# Fitting a nanobody to a helical face of an epsilon/PezA antitoxin protein

A helical surface rich in leucine, isoleucine and valine poses a problem of shape: a binder must cover these nonpolar side chains closely while accommodating the lysines, glutamates and exposed backbone around them. Here that surface belonged to an antitoxin epsilon/PezA domain-containing protein from Fusobacteriales, and the binder was a nanobody.

Target sequence: MASLYEINLRREILREKSAEILADYDKYLDENNISYESLNPVRVLEKIISEIYRNIFKPEYETIEKLNEANIKLDLALEVLKKLN

Starting nanobody: QVQLVESGGGLAKPGGSLRLSCVATGTINFVLAMGWYRQAPGKDRELVAEIGNRGSKKYADSVKGRFTISRDDAKNAVYLQMSDLKSEDTAVYYCNIDMLQVDEDTLELESYWGQGTRVTVSS

Structure prediction before any mutation:
């Protein structure tokens, strides 16, 4: 089991990563007038990243498995962002 | 679920022109990028041109100034206008579409490929 210190370091890295990704997603969504209630896949992905950002220090993210799952979603979001040009 | 139909390949002389077309049919949700790749005999497949969701275009150095990519989102189509063709442009050209698929709470980035259309440039 990873130490709480190690887990909290990973949480901070993921929080910063998610914040940077969210800034770009929110810009795209605003520029294209995509509402919060939209089923547009970019909006759905932004909501997933936002959930990670808000909750990364809550108990559901206190395991390596959950941190790995979160990072996989953030990596997908980055790949999508590269294609939104 | 998604099928790509390519057309426009064939035989050309050096200096000539061809226009490749690719139309996507099926369940088309959110297209992130559309592009053209090519593969010459004995070589790896390489990117020729790609057009992004917001119209940004990217070209291989070997085709810049000679090829133009464009898309028609209403038809889910991508085109490659090939001009000033050279023998080294001889290859099978493949259409590619990257899509973001949403199925309930799952998100997937999926790539679809056409069967290829042959372009032969010979003197």
């Amino acid at each position: 089991m990873a130490s709480l210190y190690e887990i909290n370091l990973r949480r901070e890295i993921l929080r910063e990563k998610s914040a940077e990704i969210l800034a770009d997603y929110d810009k795209y969504l605003d520029e294209n007038n995509i509402s919060y209630e939209s089923l547009n896949p970019v909006r759905v992905l932004e909501k997933i990243i936002s959930e990670i950002y808000r909750n990364i220090f809550k108990p559901e993210y206190e395991t390596i498995e959950k941190l790995n799952e979160a990072n996989i979603k953030l990596d997908l979001a980055l790949e999508v962002l590269k294609k939104l040009n | 679920q998604v099928q790509l139909v390519e057309s426009g390949g064939g035989l050309a002389k050096p200096g000539g022109s061809l226009r490749l077309s690719c139309v996507a049919t099926g369940t088309i949700n959110f297209v992130l990028a559309m592009g053209w790749y090519r593969q010459a005999p004995g070589k790896d497949r390489e990117l020729v041109a790609e057009i992004g969701n917001r119209g940004s275009k990217k070209y291989a150095d070997s085709v810049k100034g000679r090829f133009t990519i464009s898309r028609d989102d209403a038809k889910n189509a991508v085109y490659l206008q090939m001009s000033d063709l050279k023998s080294e442009d001889t290859a099978v050209y493949y259409c590619n579409i990257d899509m973001l698929q949403v199925d309930e709470d799952t998100l997937e980035l999926e790539s679809y490929w056409g069967q290829g259309t042959r372009v032969t440039v010979s003197s």

Numbering is sequential along each chain and follows no antibody scheme. All structures and binding effects were computed, and none was measured. Each design made one edit to the reference, meaning the best nanobody so far.

## A33Y

Binder A33, in CDR1, rested against target K83. Replacing it with tyrosine was likely a setback for binding. No reliable bound structure emerged, so the cause was uncertain, but the ring may have been too large for the space.

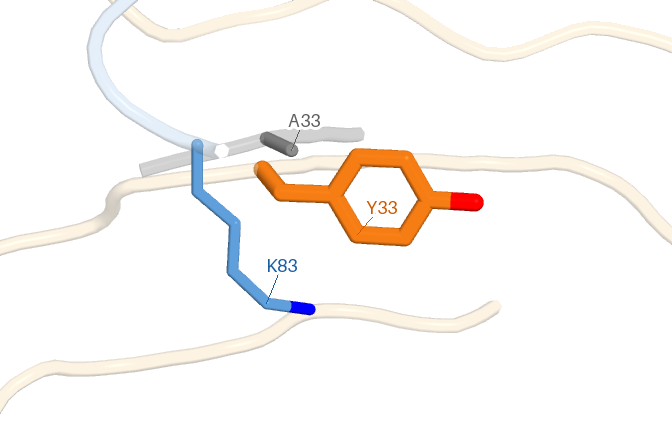
A33Y beside target K83, with the old side chain in gray, the new one in orange and target residues in blue. Only one of the repeated predictions is pictured each time, with dashes for its possible hydrogen bonds; some don't hold up in repeat predictions, and the text doesn't count them.

## E50A

Binder E50, in CDR2, formed a salt bridge with target K83. Once E50A was introduced, the nanobody was predicted to bind about as tightly as before, and the edit was not kept. Alanine made no stable contact, while binder L107 reached target K73 and binder L109 reached target K83. Binder D98 also paired with K83, which may have cushioned the loss.

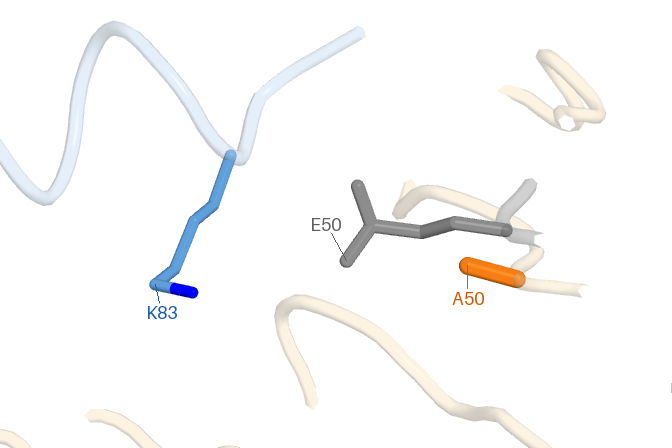
E50A beside target K83.

## R54N

Binder R54, in CDR2, lay against target Y28 and N85, with a salt bridge to E31 and a backbone-to-backbone hydrogen bond to N85. The predicted change in binding for R54N was negligible, so the starting design remained the reference. Asparagine touched target N85 and hydrogen-bonded to the backbone of L84, perhaps trading one modest polar interaction for another.

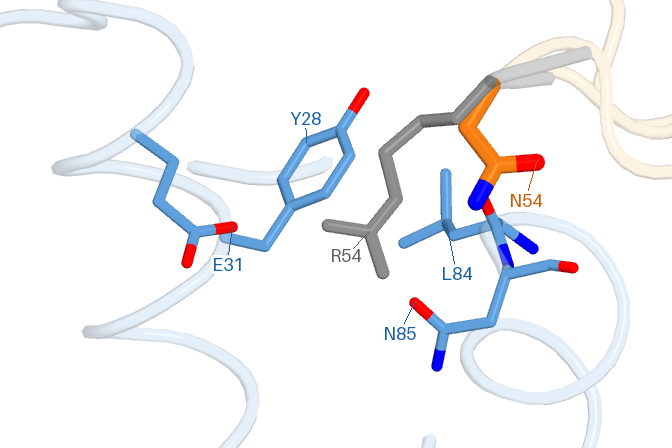
R54N with target Y28, E31, L84 and N85.

## G52N

Binder G52, in CDR2, only grazed target K83 and N85. In the G52N mutant, predicted binding was enhanced, and this became the reference. Asparagine hydrogen-bonded to the backbone of target L84, while binder N53 lost its contacts with target Y28, K83 and L84. An amide at position 52 may have been better placed to engage the backbone exposed at the helix end.

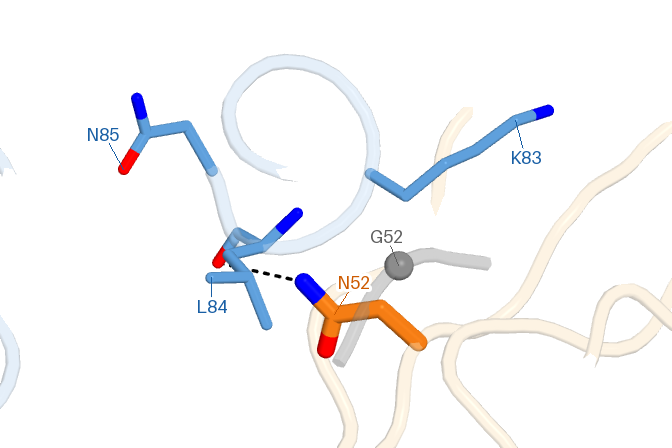
G52N with target K83, L84 and N85.

## E108Y

Binder E108, in CDR3, made only glancing contact with target L76. E108Y was likely a major setback for binding, and the complex could not be modelled with confidence. So marginal a contact did not explain the loss; the edit may have disturbed the loop's shape or charge balance.

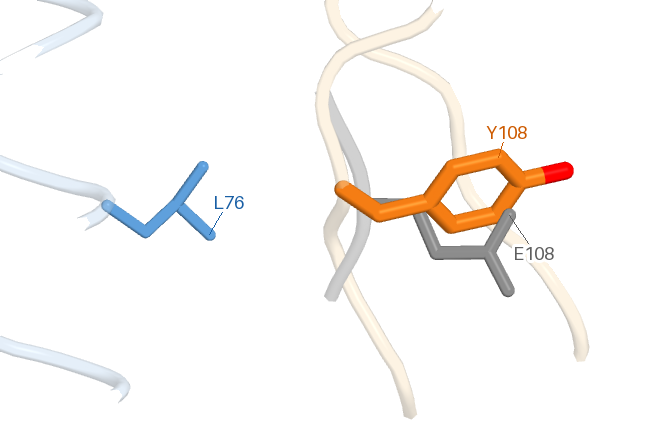
E108Y beside target L76.

## F30W

Binder F30, in CDR1, covered target N40, P41 and V42. With F30W in place, the nanobody became a weaker binder in the prediction. Tryptophan kept target P41 and V42 but not N40, and new contacts from binder K58 and L109 did not compensate. The larger ring probably fitted this patch less neatly.

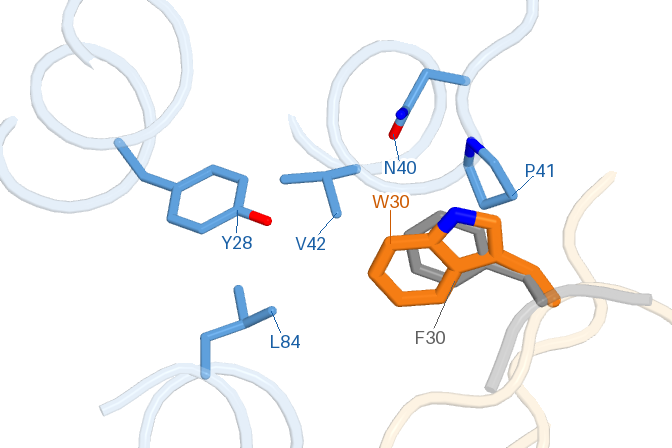
F30W with target Y28, N40, P41, V42 and L84.

## F30I

The same phenylalanine over target N40, P41 and V42 was next changed to isoleucine. The computed effect was a large decrease in binding, with no trustworthy placement on the target. Isoleucine is also nonpolar, which suggested that the ring's reach and flat shape mattered too.

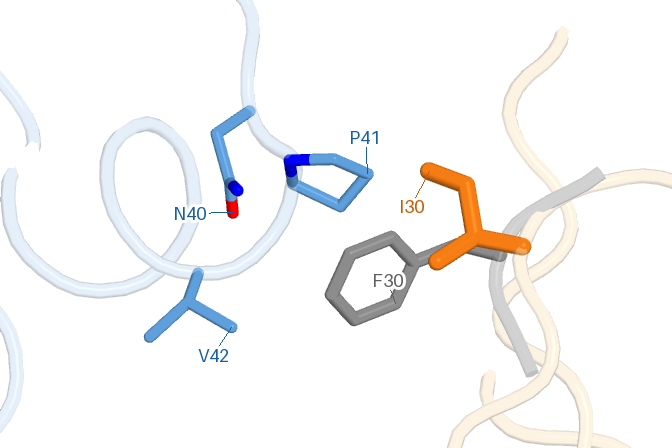
F30I laid onto the reference's pose, with target N40, P41 and V42.

## L109I

Binder L109, in CDR3, touched target L76. The L109I mutant showed enhanced predicted binding, and the edit joined G52N in the reference. Isoleucine spanned target L76, E79 and V80, and binder K58 gained a hydrogen bond to the backbone of target K82. Moving the branch nearer the backbone apparently seated the same nonpolar volume better against the helix.

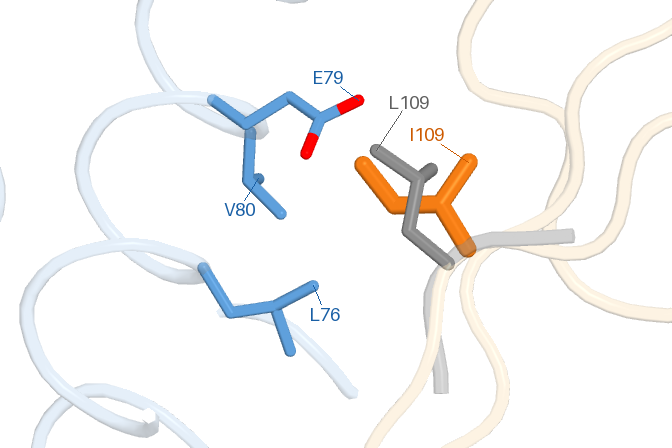
L109I with target L76, E79 and V80.

## F30A

In this reference, binder F30 lay on target P41 and V42. Trimming it to alanine was likely a severe setback for binding. Alanine reached only target P41. Elsewhere, binder N53 and L100 gained contacts, but binder K58 lost its hydrogen bond. A methyl group presumably buried too little of the patch.

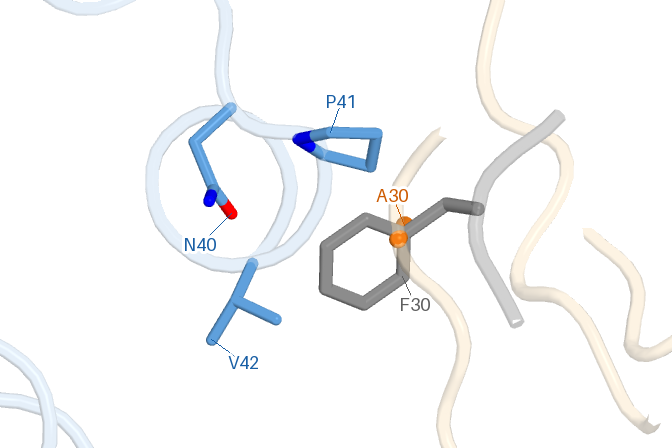
F30A with target N40, P41 and V42.

## L107F

Binder L107, in CDR3, sat against target L45, K73 and L76. Once L107F was introduced, the nanobody was predicted to become a much tighter binder, and the edit was carried forward. Phenylalanine kept those partners and added target I48, I49 and A77. Binder L100 also gained target V42 and L45, and the backbone of binder D105 hydrogen-bonded to target K73. The ring probably filled a groove between helices that leucine had only partly occupied.

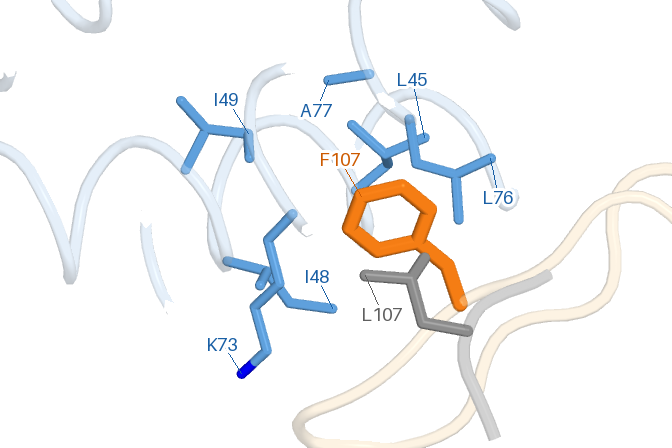
L107F with target L45, I48, I49, K73, L76 and A77.

## D98N

Binder D98, in CDR3, formed a salt bridge with target K83. The computed change in binding for D98N was about nil, and the reference stood. The neutral amide scarcely reached the lysine. The bridge may have been worth little because pairing charges costs hydration, or because binder E50 remained available.

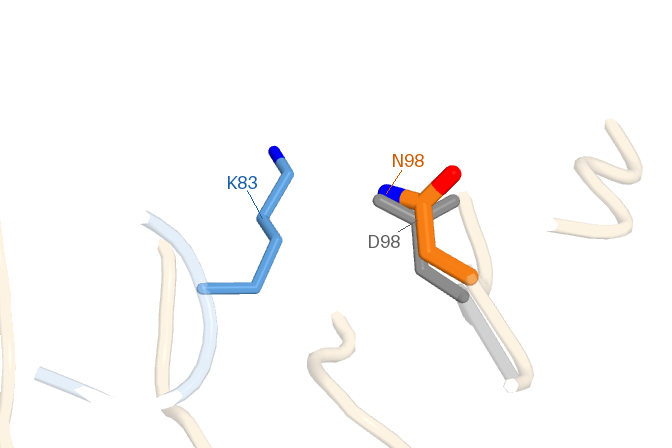
D98N beside target K83.

## N53G

Binder N53, in CDR2, now only brushed target Y28 and L84. In the N53G mutant, predicted binding was preserved, and the edit was not adopted. Glycine made no lasting contact, while binder D98 added packing against target K83. The asparagine apparently contributed little in this background.

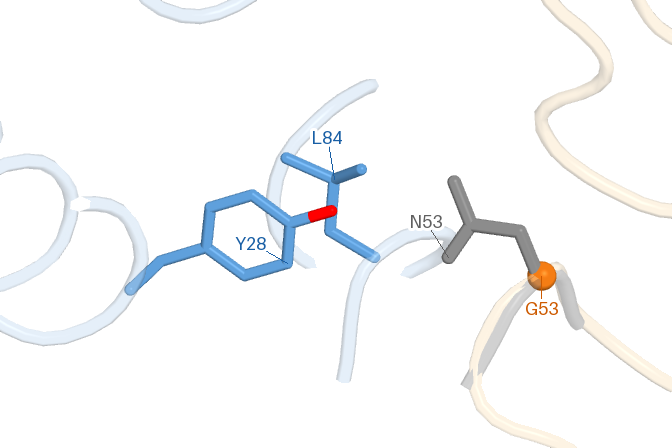
N53G with target Y28 and L84.

## L100I

Binder L100, in CDR3, nestled among target P41, V42, L45 and V80. L100I was likely a large setback for binding. Isoleucine retained target P41 and L45 but lost V42 and V80. The swap that had helped at position 109 seemed here to keep the side chain from bridging the two helices.

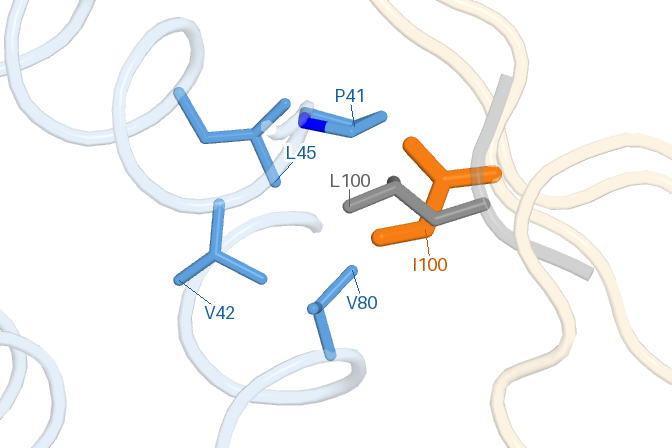
L100I with target P41, V42, L45 and V80.

## F107I

Binder F107 contacted target L45, I48, I49, K73, L76 and A77. With F107I, the nanobody was expected to become a weaker binder. Isoleucine missed target I49 and A77. Binder V102 gained target L45, but binder L100 and I109 each lost some packing. Like leucine, isoleucine probably underfilled the groove.

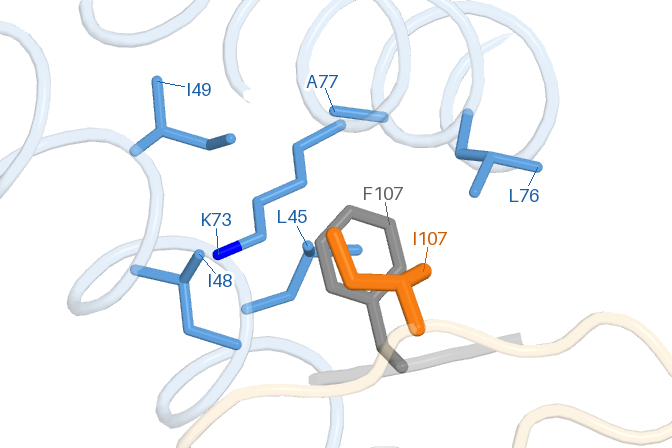
F107I with target L45, I48, I49, K73, L76 and A77.

## D98Q

Binder D98, still paired with target K83, was changed to glutamine. The prediction for D98Q showed no appreciable change in binding, so aspartate stayed. Glutamine hydrogen-bonded to the lysine and binder F30 reached target L84, while binder N52, R54 and K58 each lost an interaction. Together with D98N, this suggested that the charge here was dispensable.

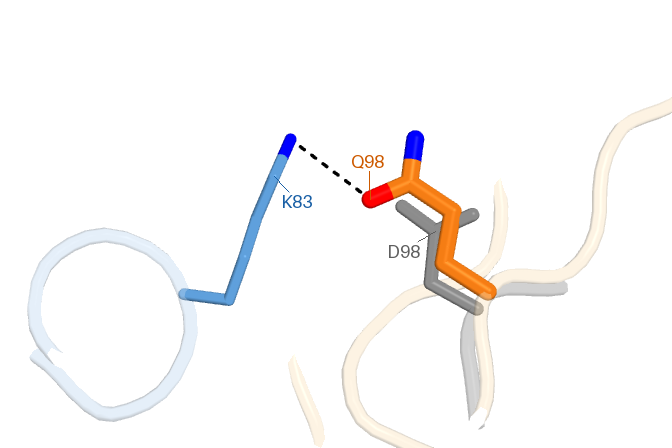
D98Q beside target K83.

## L100A

Binder L100, lying against target P41, V42, L45 and V80, was shortened to alanine. In this mutant, predicted binding was greatly diminished. No dependable complex was obtained, but the result agreed with L100I in suggesting that leucine's size and branching both mattered.

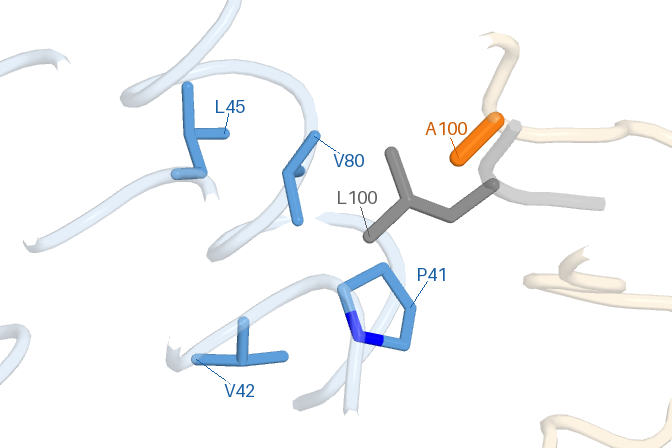
L100A with target P41, V42, L45 and V80.

## R54N on the current reference

Binder R54 now leaned on target Y28 and paired with target E31. R54N was likely a wash again, and arginine was retained. Asparagine touched target N85. Binder N52 and K58 lost their hydrogen bonds to the target backbone, while binder F30, N52 and N53 gained other contacts. CDR2 seemed to have several arrangements of similar worth.

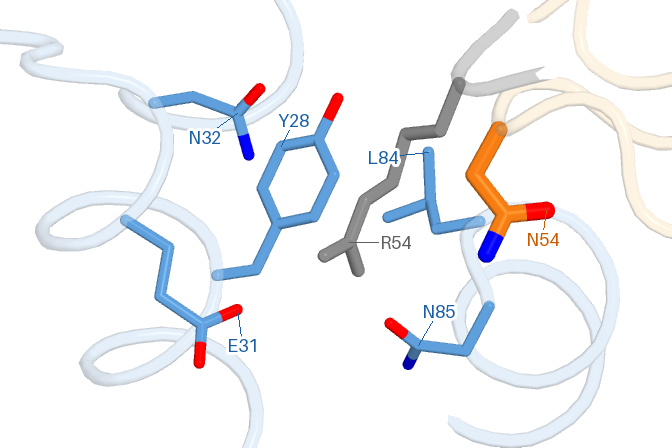
R54N with target Y28, E31, N32, L84 and N85.

## The resulting nanobody

The best design was G52N+L109I+L107F. It was predicted to bind far better than the starting nanobody, and its interface was modelled with confidence.

Final sequence: QVQLVESGGGLAKPGGSLRLSCVATGTINFVLAMGWYRQAPGKDRELVAEINNRGSKKYADSVKGRFTISRDDAKNAVYLQMSDLKSEDTAVYYCNIDMLQVDEDTFEIESYWGQGTRVTVSS

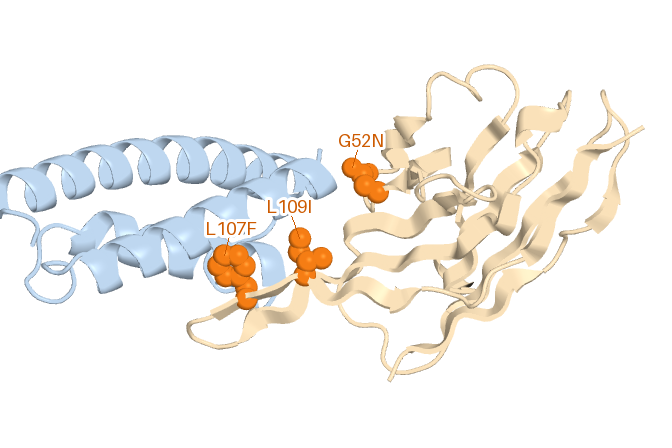
The whole final complex, with the target in pale blue, the binder in pale orange and the side chains of G52N+L109I+L107F as orange spheres.

## What this target wants from a binder

The predictions favored closely fitted nonpolar side chains, chiefly in CDR3. Binder position 107 did best with phenylalanine, set between target L45, I48 and I49 on one helix and K73, L76 and A77 on the other. Position 100 favored leucine, reaching from target P41, V42 and L45 across to V80, whereas position 109 favored isoleucine along target L76, E79 and V80. In CDR1, phenylalanine at position 30 suited target P41 and V42 better than any replacement tried.

At the polar edge, the predictions favored asparagine at binder position 52, hydrogen-bonding to the backbone of target K83 and L84. Binder positions 50, 53, 54 and 98 tolerated the single edits tried, although the two acidic partners of target K83 were never removed together.

The predictions argued against tyrosine at binder positions 33 and 108, tryptophan at 30, alanine at 30 and 100, and isoleucine at 30, 100 and 107. Even leucine and isoleucine were not interchangeable, so each nonpolar position had to be matched by shape.